Researcher: The target is a DUF2508 domain-containing protein from Bacillota.

Target sequence: MENALSTYIGKLTGRFSGIKNSIKSEDTGRESQEMLECVQKAMTEWCEAEKFFENVSEPELVDYAIFRIEACKKRYMYLLKKAKDMGIKVDL

Starting minibinder: MSPKAKELTKQLVKLMKLIINLLFYKFLLKVERKGNDEELKREIEREKREVYDFVERVGNGEPTEETVARMIAKFERFANKVEGIIAELN

Computed backbone of the complex, before any changes:
């Protein structure tokens, strides 16, 4: 009786650890994917701001276009830094 | 039952409660991402309460070899069912 209980407790302790690890992996993966999506969106917005500047001709819009590019660049750089601080691998 | 077997049973009860709660949490995470079936959630929650209450009663009372064996059978049935559902939801 006692040896069987001790063996079973050992088995369940391993099972508990396995379940905890699987939950940690899923939470990390979801959080990483959400951050990667934010980085990708910020890069797209920066590219769109550059395209807008390339096509602007009105003097009143030139300053706006330059500020928009700088704001989008700073946001992208912030999110990229945050992703790297989280240990997320961002290719290109 | 010997004093050591009773002590081990209390350790087992504590561990089973942790696993029951953790498996239910894992199940909720999976079902939320896979259609969020409310009827399935209610069914599994009901079964969780039944097994959890039984395990708790064994821990609060005077366990016998028969009640410990019954507890293990109920726990394994619940755990295996929930793990099977999680695997199908992947």
């Amino acid at each position: 009786m006692e040896n069987a209980l001790s063996t079973y407790i050992g088995k369940l302790t391993g099972r508990f650890s396995g379940i905890k690890n699987s939950i940690k992996s899923e939470d990390t993966g979801r959080e990483s994917q959400e951050m990667l999506e934010c980085v990708q969106k910020a890069m797209t917005e920066w590219c769109e701001a550059e395209k807008f500047f390339e096509n602007v001709s009105e003097p009143e819009l030139v300053d706006y276009a330059i500020f928009r590019i700088e704001a989008c660049k700073k946001r992208y750089m912030y999110l990229l830094k945050k992703a790297k601080d989280m240990g997320i691998k961002v290719d290109l | 039952m010997s004093p050591k077997a009773k002590e081990l049973t209390k350790q087992l009860v504590k561990l089973m409660k942790l696993i029951i709660n953790l498996l239910f949490y894992k199940f909720l995470l999976k079902v939320e991402r896979k259609g969020n079936d409310e009827e399935l959630k209610r069914e599994i929650e009901r079964e969780k309460r039944e097994v959890y209450d039984f395990v708790e009663r064994v821990g609060n009372g005077e366990p016998t070899e028969e009640t410990v064996a019954r507890m293990i059978a109920k726990f394994e049935r619940f755990a295996n069912k929930v793990e099977g559902i999680i695997a199908e939801l992947n």

Modeller: All structures and binding outcomes here are computed predictions, and none has been measured.

Researcher: The first trial changes Leu22 to Phe in the binder's first helix. How does it fare?

Modeller: It ranks worse, so Leu22 stays. Leucine lies against the target's Phe16, Ile19, Lys20 and Ile23. With phenylalanine the binder shifts, and of these only Ile19 remains in contact. A rigid ring probably fits this surface less well than a branched aliphatic chain.

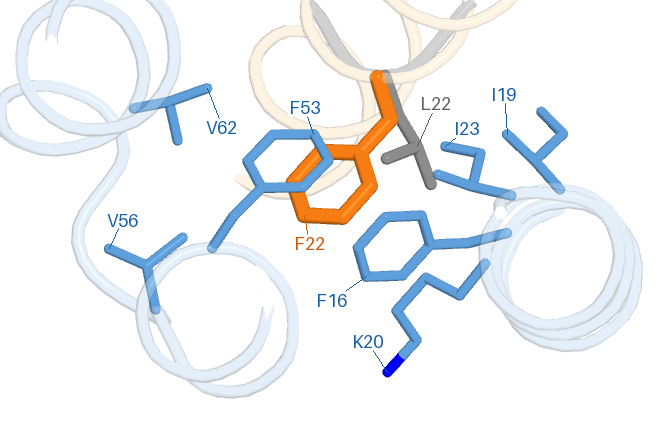
Binder Leu22 to Phe near target Phe16, Ile19, Lys20 and Ile23, with the old binder laid onto the new pose, the old side chain gray, the new one orange and target residues blue. In every panel, a dashed line is a polar contact in that particular model; the text follows the consensus of the predictions, so the two can differ.

Researcher: What about Glu65 to His, Phe75 to Met and Ala79 to Val, all in the third helix?

Modeller: Together they are predicted to be severely damaging. Beforehand, Glu65 rests on the target's Met1, Phe75 meets its Leu12, and Ala79 grazes its Arg15. Afterwards the binder cannot be placed with confidence. Losing the aromatic ring could matter, but no single substitution can be blamed.

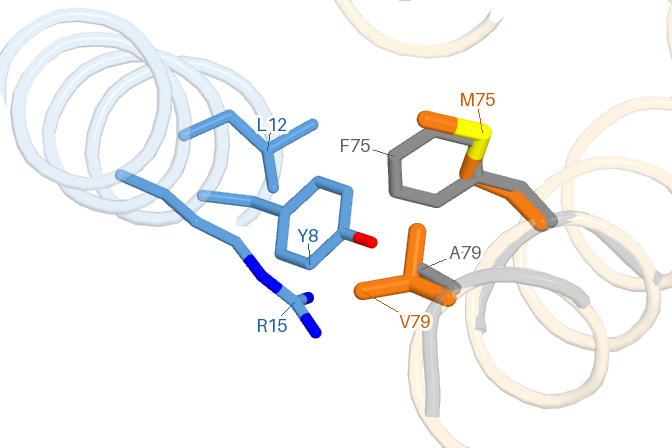
Binder Phe75 to Met and Ala79 to Val near target Tyr8, Leu12 and Arg15, with the variant laid onto the earlier pose.

Researcher: And Leu18 to Asn, in the first helix?

Modeller: That is predicted to be neutral and is not kept. Both side chains touch the target's Phe16, which suggests that this contact does not require a hydrophobic residue.

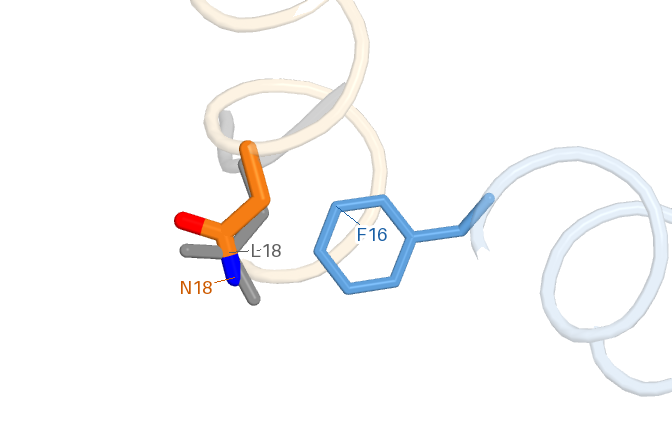
Binder Leu18 to Asn beside target Phe16.

Researcher: How do Leu12 to Val, Tyr25 to Phe and Lys26 to Val do together in that helix?

Modeller: They rank better, and this becomes the best design so far. The pose shifts, with Val12 keeping the target's Tyr8 and Ile9 and adding its Leu12. Where Tyr25 lay on the target's Ile23, Phe25 meets Val39, Tyr76, Leu80 and Ala83. Val26 gives up the lysine's hydrogen bond to target Ser22, retains Ile23 and reaches Val90. The binder's Lys30 also loses a salt bridge to target Glu26.

Shedding a hydroxyl and a charge plausibly suits these largely nonpolar surfaces, though the gain belongs to the substitutions as a group.

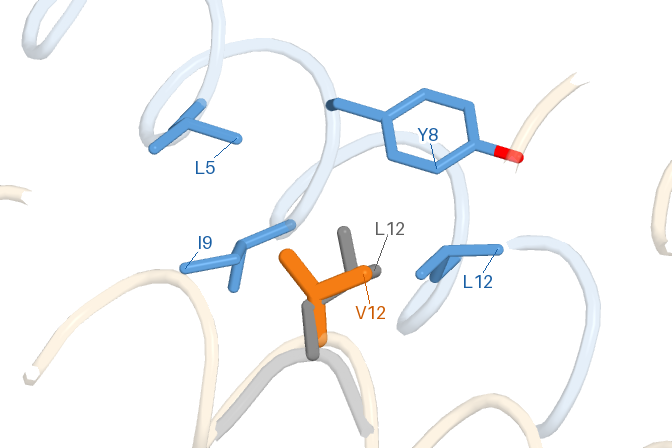
Binder Leu12 to Val near target Leu5, Tyr8, Ile9 and Leu12, with the old binder laid onto the new pose.

Researcher: On that design, what does Glu76 to Asp do in the third helix?

Modeller: It is predicted to be tolerated, without a gain, so Glu76 stays. The shorter acid keeps the packing and hydrogen bond with the target's Tyr8 and the salt bridge to Arg15, but loses the bridge to Lys11. That bridge seems dispensable.

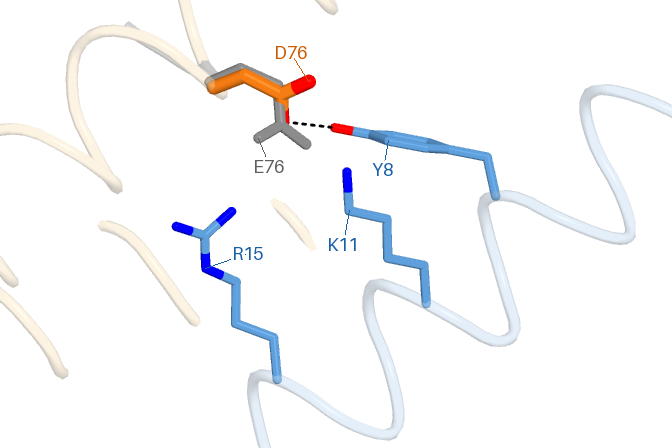
Binder Glu76 to Asp with target Tyr8, Lys11 and Arg15.

Researcher: Suppose each helix changes, with Ile19 to Lys, Asp53 to Glu and Glu76 to Ala?

Modeller: The variant ranks far worse and has no reliable pose. In the best design so far, the binder's Ile19 sits against the target's Leu12 and Phe16, Asp53 pairs with its Lys51, and Glu76 engages Tyr8, Lys11 and Arg15. Putting a charge in a hydrophobic contact and removing a well-paired acid are both plausible causes, which this trial cannot separate.

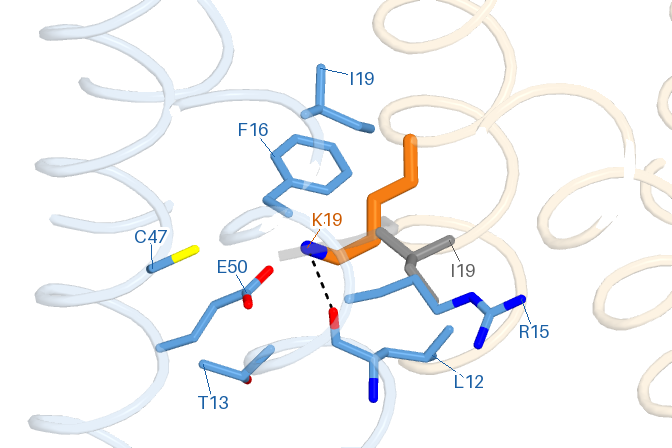
Binder Ile19 to Lys near target Leu12, Thr13, Arg15, Phe16 and Ile19.

Researcher: What happens with Ser2 to Arg, in the loop at the binder's N-terminus?

Modeller: The ranking is essentially unchanged, and serine stays. Ser2 forms a hydrogen bond with the target's Glu2, whereas arginine only brushes it. Opposite charges lying near each other do not guarantee a salt bridge.

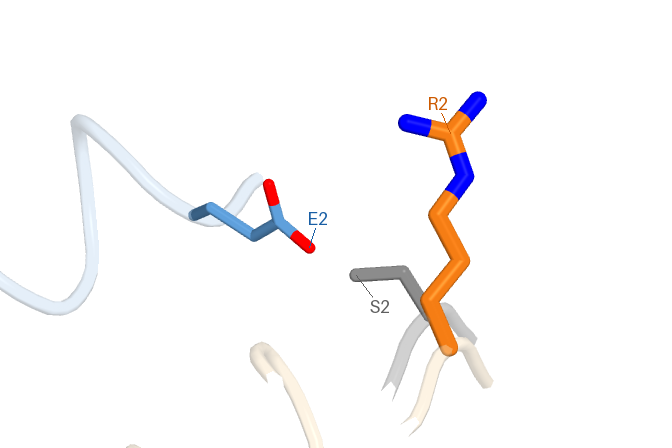
Binder Ser2 to Arg beside target Glu2.

Researcher: And Thr9 to Phe, early in the first helix?

Modeller: This is predicted to be neutral and is set aside. Either residue scarcely reaches the target's Leu5, so the ring apparently finds little to cover. A new contact between the binder's Ala5 and target Glu2 brings no evident benefit.

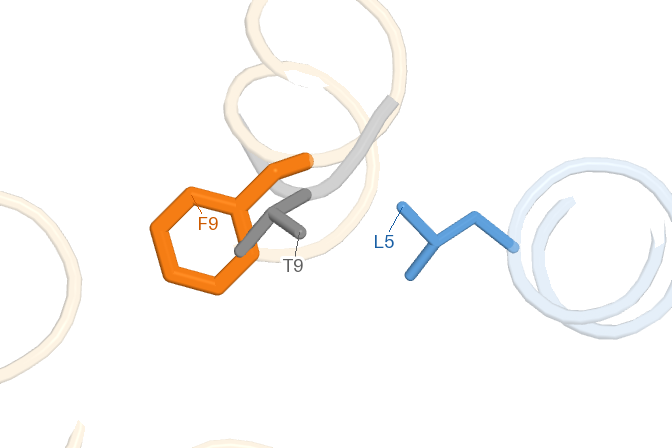
Binder Thr9 to Phe beside target Leu5.

Researcher: How about Ala79 to Asn, in the third helix?

Modeller: It ranks about the same, so alanine remains. Both only skim the target's Arg15. The binder's Asn80 and Glu83 lose their hydrogen bond and salt bridge to that arginine, which suggests those links contribute little.

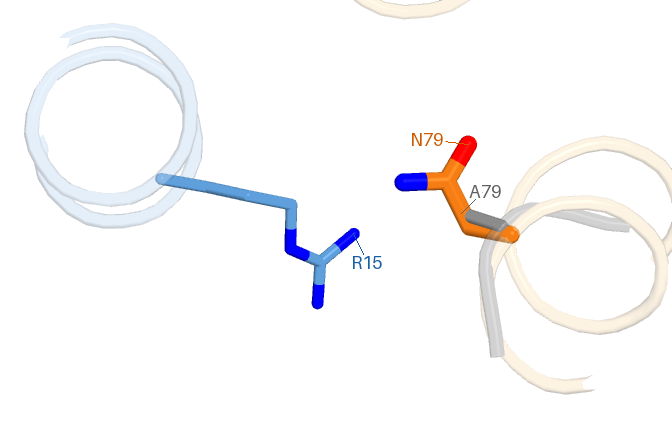
Binder Ala79 to Asn beside target Arg15.

Researcher: What of Ala87 to Gly, near the end of that helix?

Modeller: The substitution is predicted to be tolerated but is not adopted. Alanine's faint contact with the target's Leu92 disappears, while the binder's Leu29 picks up target Ala83. Glycine tends to destabilize helices, though perhaps less so this near the terminus.

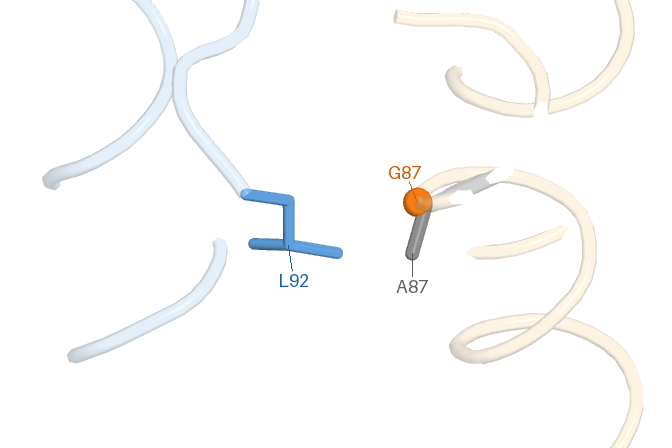
Binder Ala87 to Gly near target Leu92.

Researcher: Back in the first helix, does Leu8 to Val matter?

Modeller: It ranks level with the best design so far, which keeps Leu8. Valine still meets the target's Leu5 and Ile9 but lets go of Glu2, which the binder's Ala5 now touches. The hydrophobic contacts may be the ones that count here.

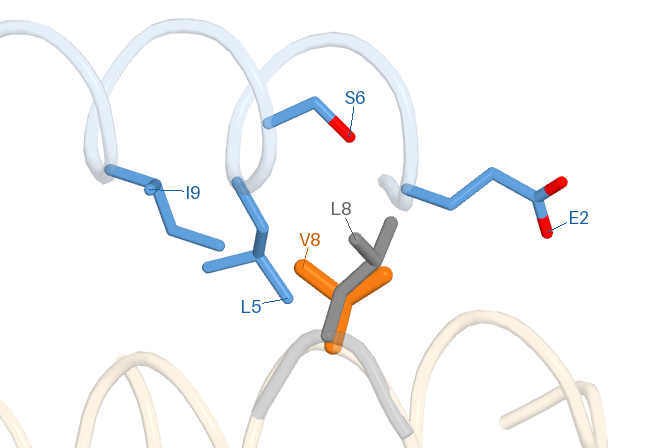
Binder Leu8 to Val with target Glu2, Leu5, Ser6 and Ile9.

Researcher: And Glu45 to Val, in the second helix?

Modeller: The predicted effect is neutral, and Glu45 stays. Glutamate only grazes the target's Trp46, and valine makes no lasting contact, perhaps being too short. The binder's Phe25 gains target Leu36 without moving the ranking.

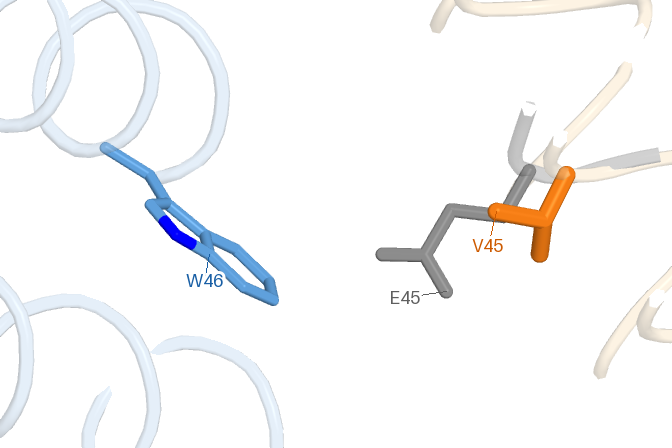
Binder Glu45 to Val near target Trp46.

Researcher: One turn along, what does Arg49 to Phe do?

Modeller: It is predicted to be advantageous and joins the best design so far. Arginine forms a salt bridge with the target's Glu50, while phenylalanine lies against Trp46, Cys47 and Glu50. Covering that aromatic and sulfur-containing surface is probably worth more than an ion pair competing with water.

Other contacts adjust too. The binder's Glu45 settles on Trp46, Phe24 takes over target Tyr76 from Phe25, Phe25 gains Leu36, and Leu18 loses a contact with target Gln40.

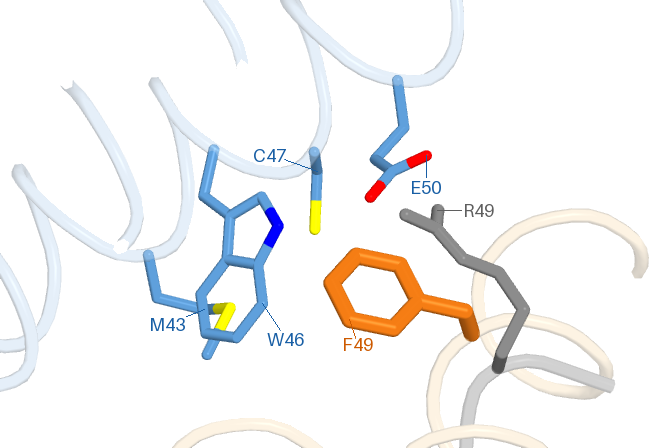
Binder Arg49 to Phe with target Met43, Trp46, Cys47 and Glu50.

Researcher: What about Asn21 to Ser in the first helix, with Glu45 to Leu and Asp53 to Ser in the second?

Modeller: That combination is predicted to be strongly deleterious and is dropped. Leu45 keeps the target's Trp46 and adds Cys47, and Ser53 removes an acid that sat near target Glu54. However, Ser21 loses the asparagine's contact with target Met43. The binder's Lys48 also leaves Met43, Phe49 leaves Trp46, and Phe24 leaves Tyr76. Poorer packing around Met43 and Trp46 may outweigh the local gains, though the responsible substitution is unknown.

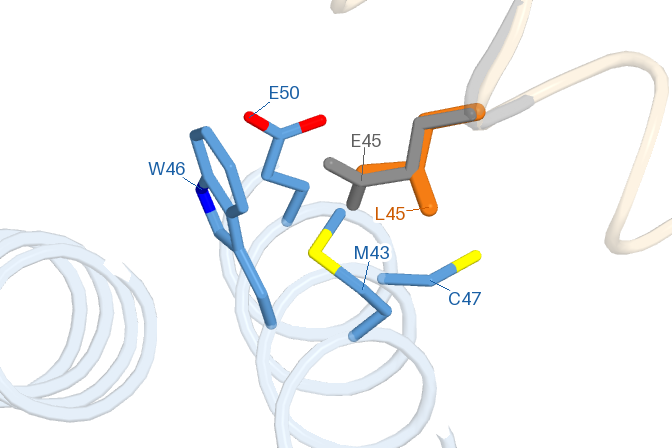
Binder Glu45 to Leu near target Met43, Trp46, Cys47 and Glu50, with the old binder laid onto the new pose.

Researcher: How does Leu18 to Asp fare in the first helix?

Modeller: It ranks far better and is carried forward. Aspartate touches the target's Phe16, as leucine does, so its own contact does not explain the gain. Elsewhere, the binder's Phe24 moves from target Tyr76 to Trp46, Phe25 trades Ala83 for Ile23, and Glu45 forms a salt bridge with Lys73. The binder's Lys30 loses a hydrogen bond to the backbone of target Val90.

The benefit may come from this rearrangement. Asparagine was neutral here on the starting design, so the difference could lie in the charge or in the substitutions kept since then.

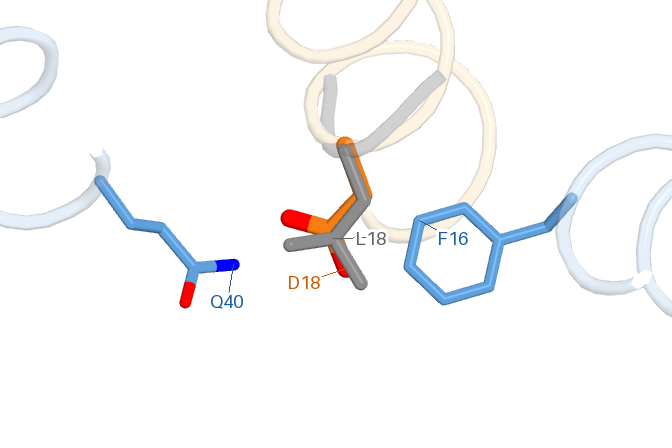
Binder Leu18 to Asp with target Phe16 and Gln40.

Researcher: And Ala5 to Leu, near the start of that helix?

Modeller: The ranking hardly moves, so Ala5 stays. Both residues only brush the target's Met1, Glu2 and Leu5, and the added bulk finds no closer packing.

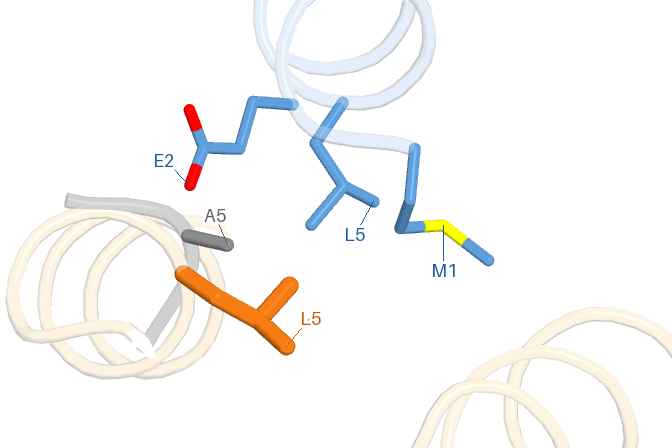
Binder Ala5 to Leu near target Met1, Glu2 and Leu5.

Researcher: Which design is best overall?

Modeller: The one carrying Leu12 to Val, Leu18 to Asp, Tyr25 to Phe, Lys26 to Val and Arg49 to Phe. It ranks far better than the start, with a confidently predicted interface.

Final minibinder: MSPKAKELTKQVVKLMKDIINLLFFVFLLKVERKGNDEELKREIEREKFEVYDFVERVGNGEPTEETVARMIAKFERFANKVEGIIAELN

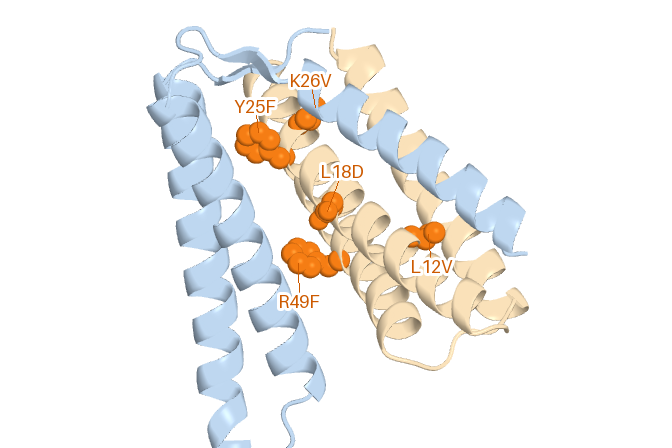
The whole final complex, with the target pale blue, the binder pale orange and side chains that differ from the start as orange spheres.

Researcher: What does this target want from a binder?

Modeller: The predictions favor a long hydrophobic face on the first helix. Binder Leu8, Val12, Leu15, Ile19 and Leu22 cover the target's Leu5, Ile9, Leu12, Phe16 and Ile19. Further along, binder Phe25, Val26, Leu28 and Leu29 cover target Ile23, Val39, Leu80 and Val90. At binder position 18, beside this face, aspartate is favored for reasons that remain unclear.

The target's Trp46 suits aromatic partners, supplied by binder Phe24 and Phe49, with Glu45 alongside pairing with target Lys73. On the third helix, binder Phe75 meets target Leu12, and either acid at position 76 serves Tyr8 and Arg15.

The predictions argue against phenylalanine at binder position 22 and show no reward for extra bulk at positions 5 and 9. More tentatively, since the evidence comes from combined substitutions, they discourage placing a charge at position 19, replacing Phe75, removing the acid at 76, or loosening the packing on the target's Met43 and Trp46.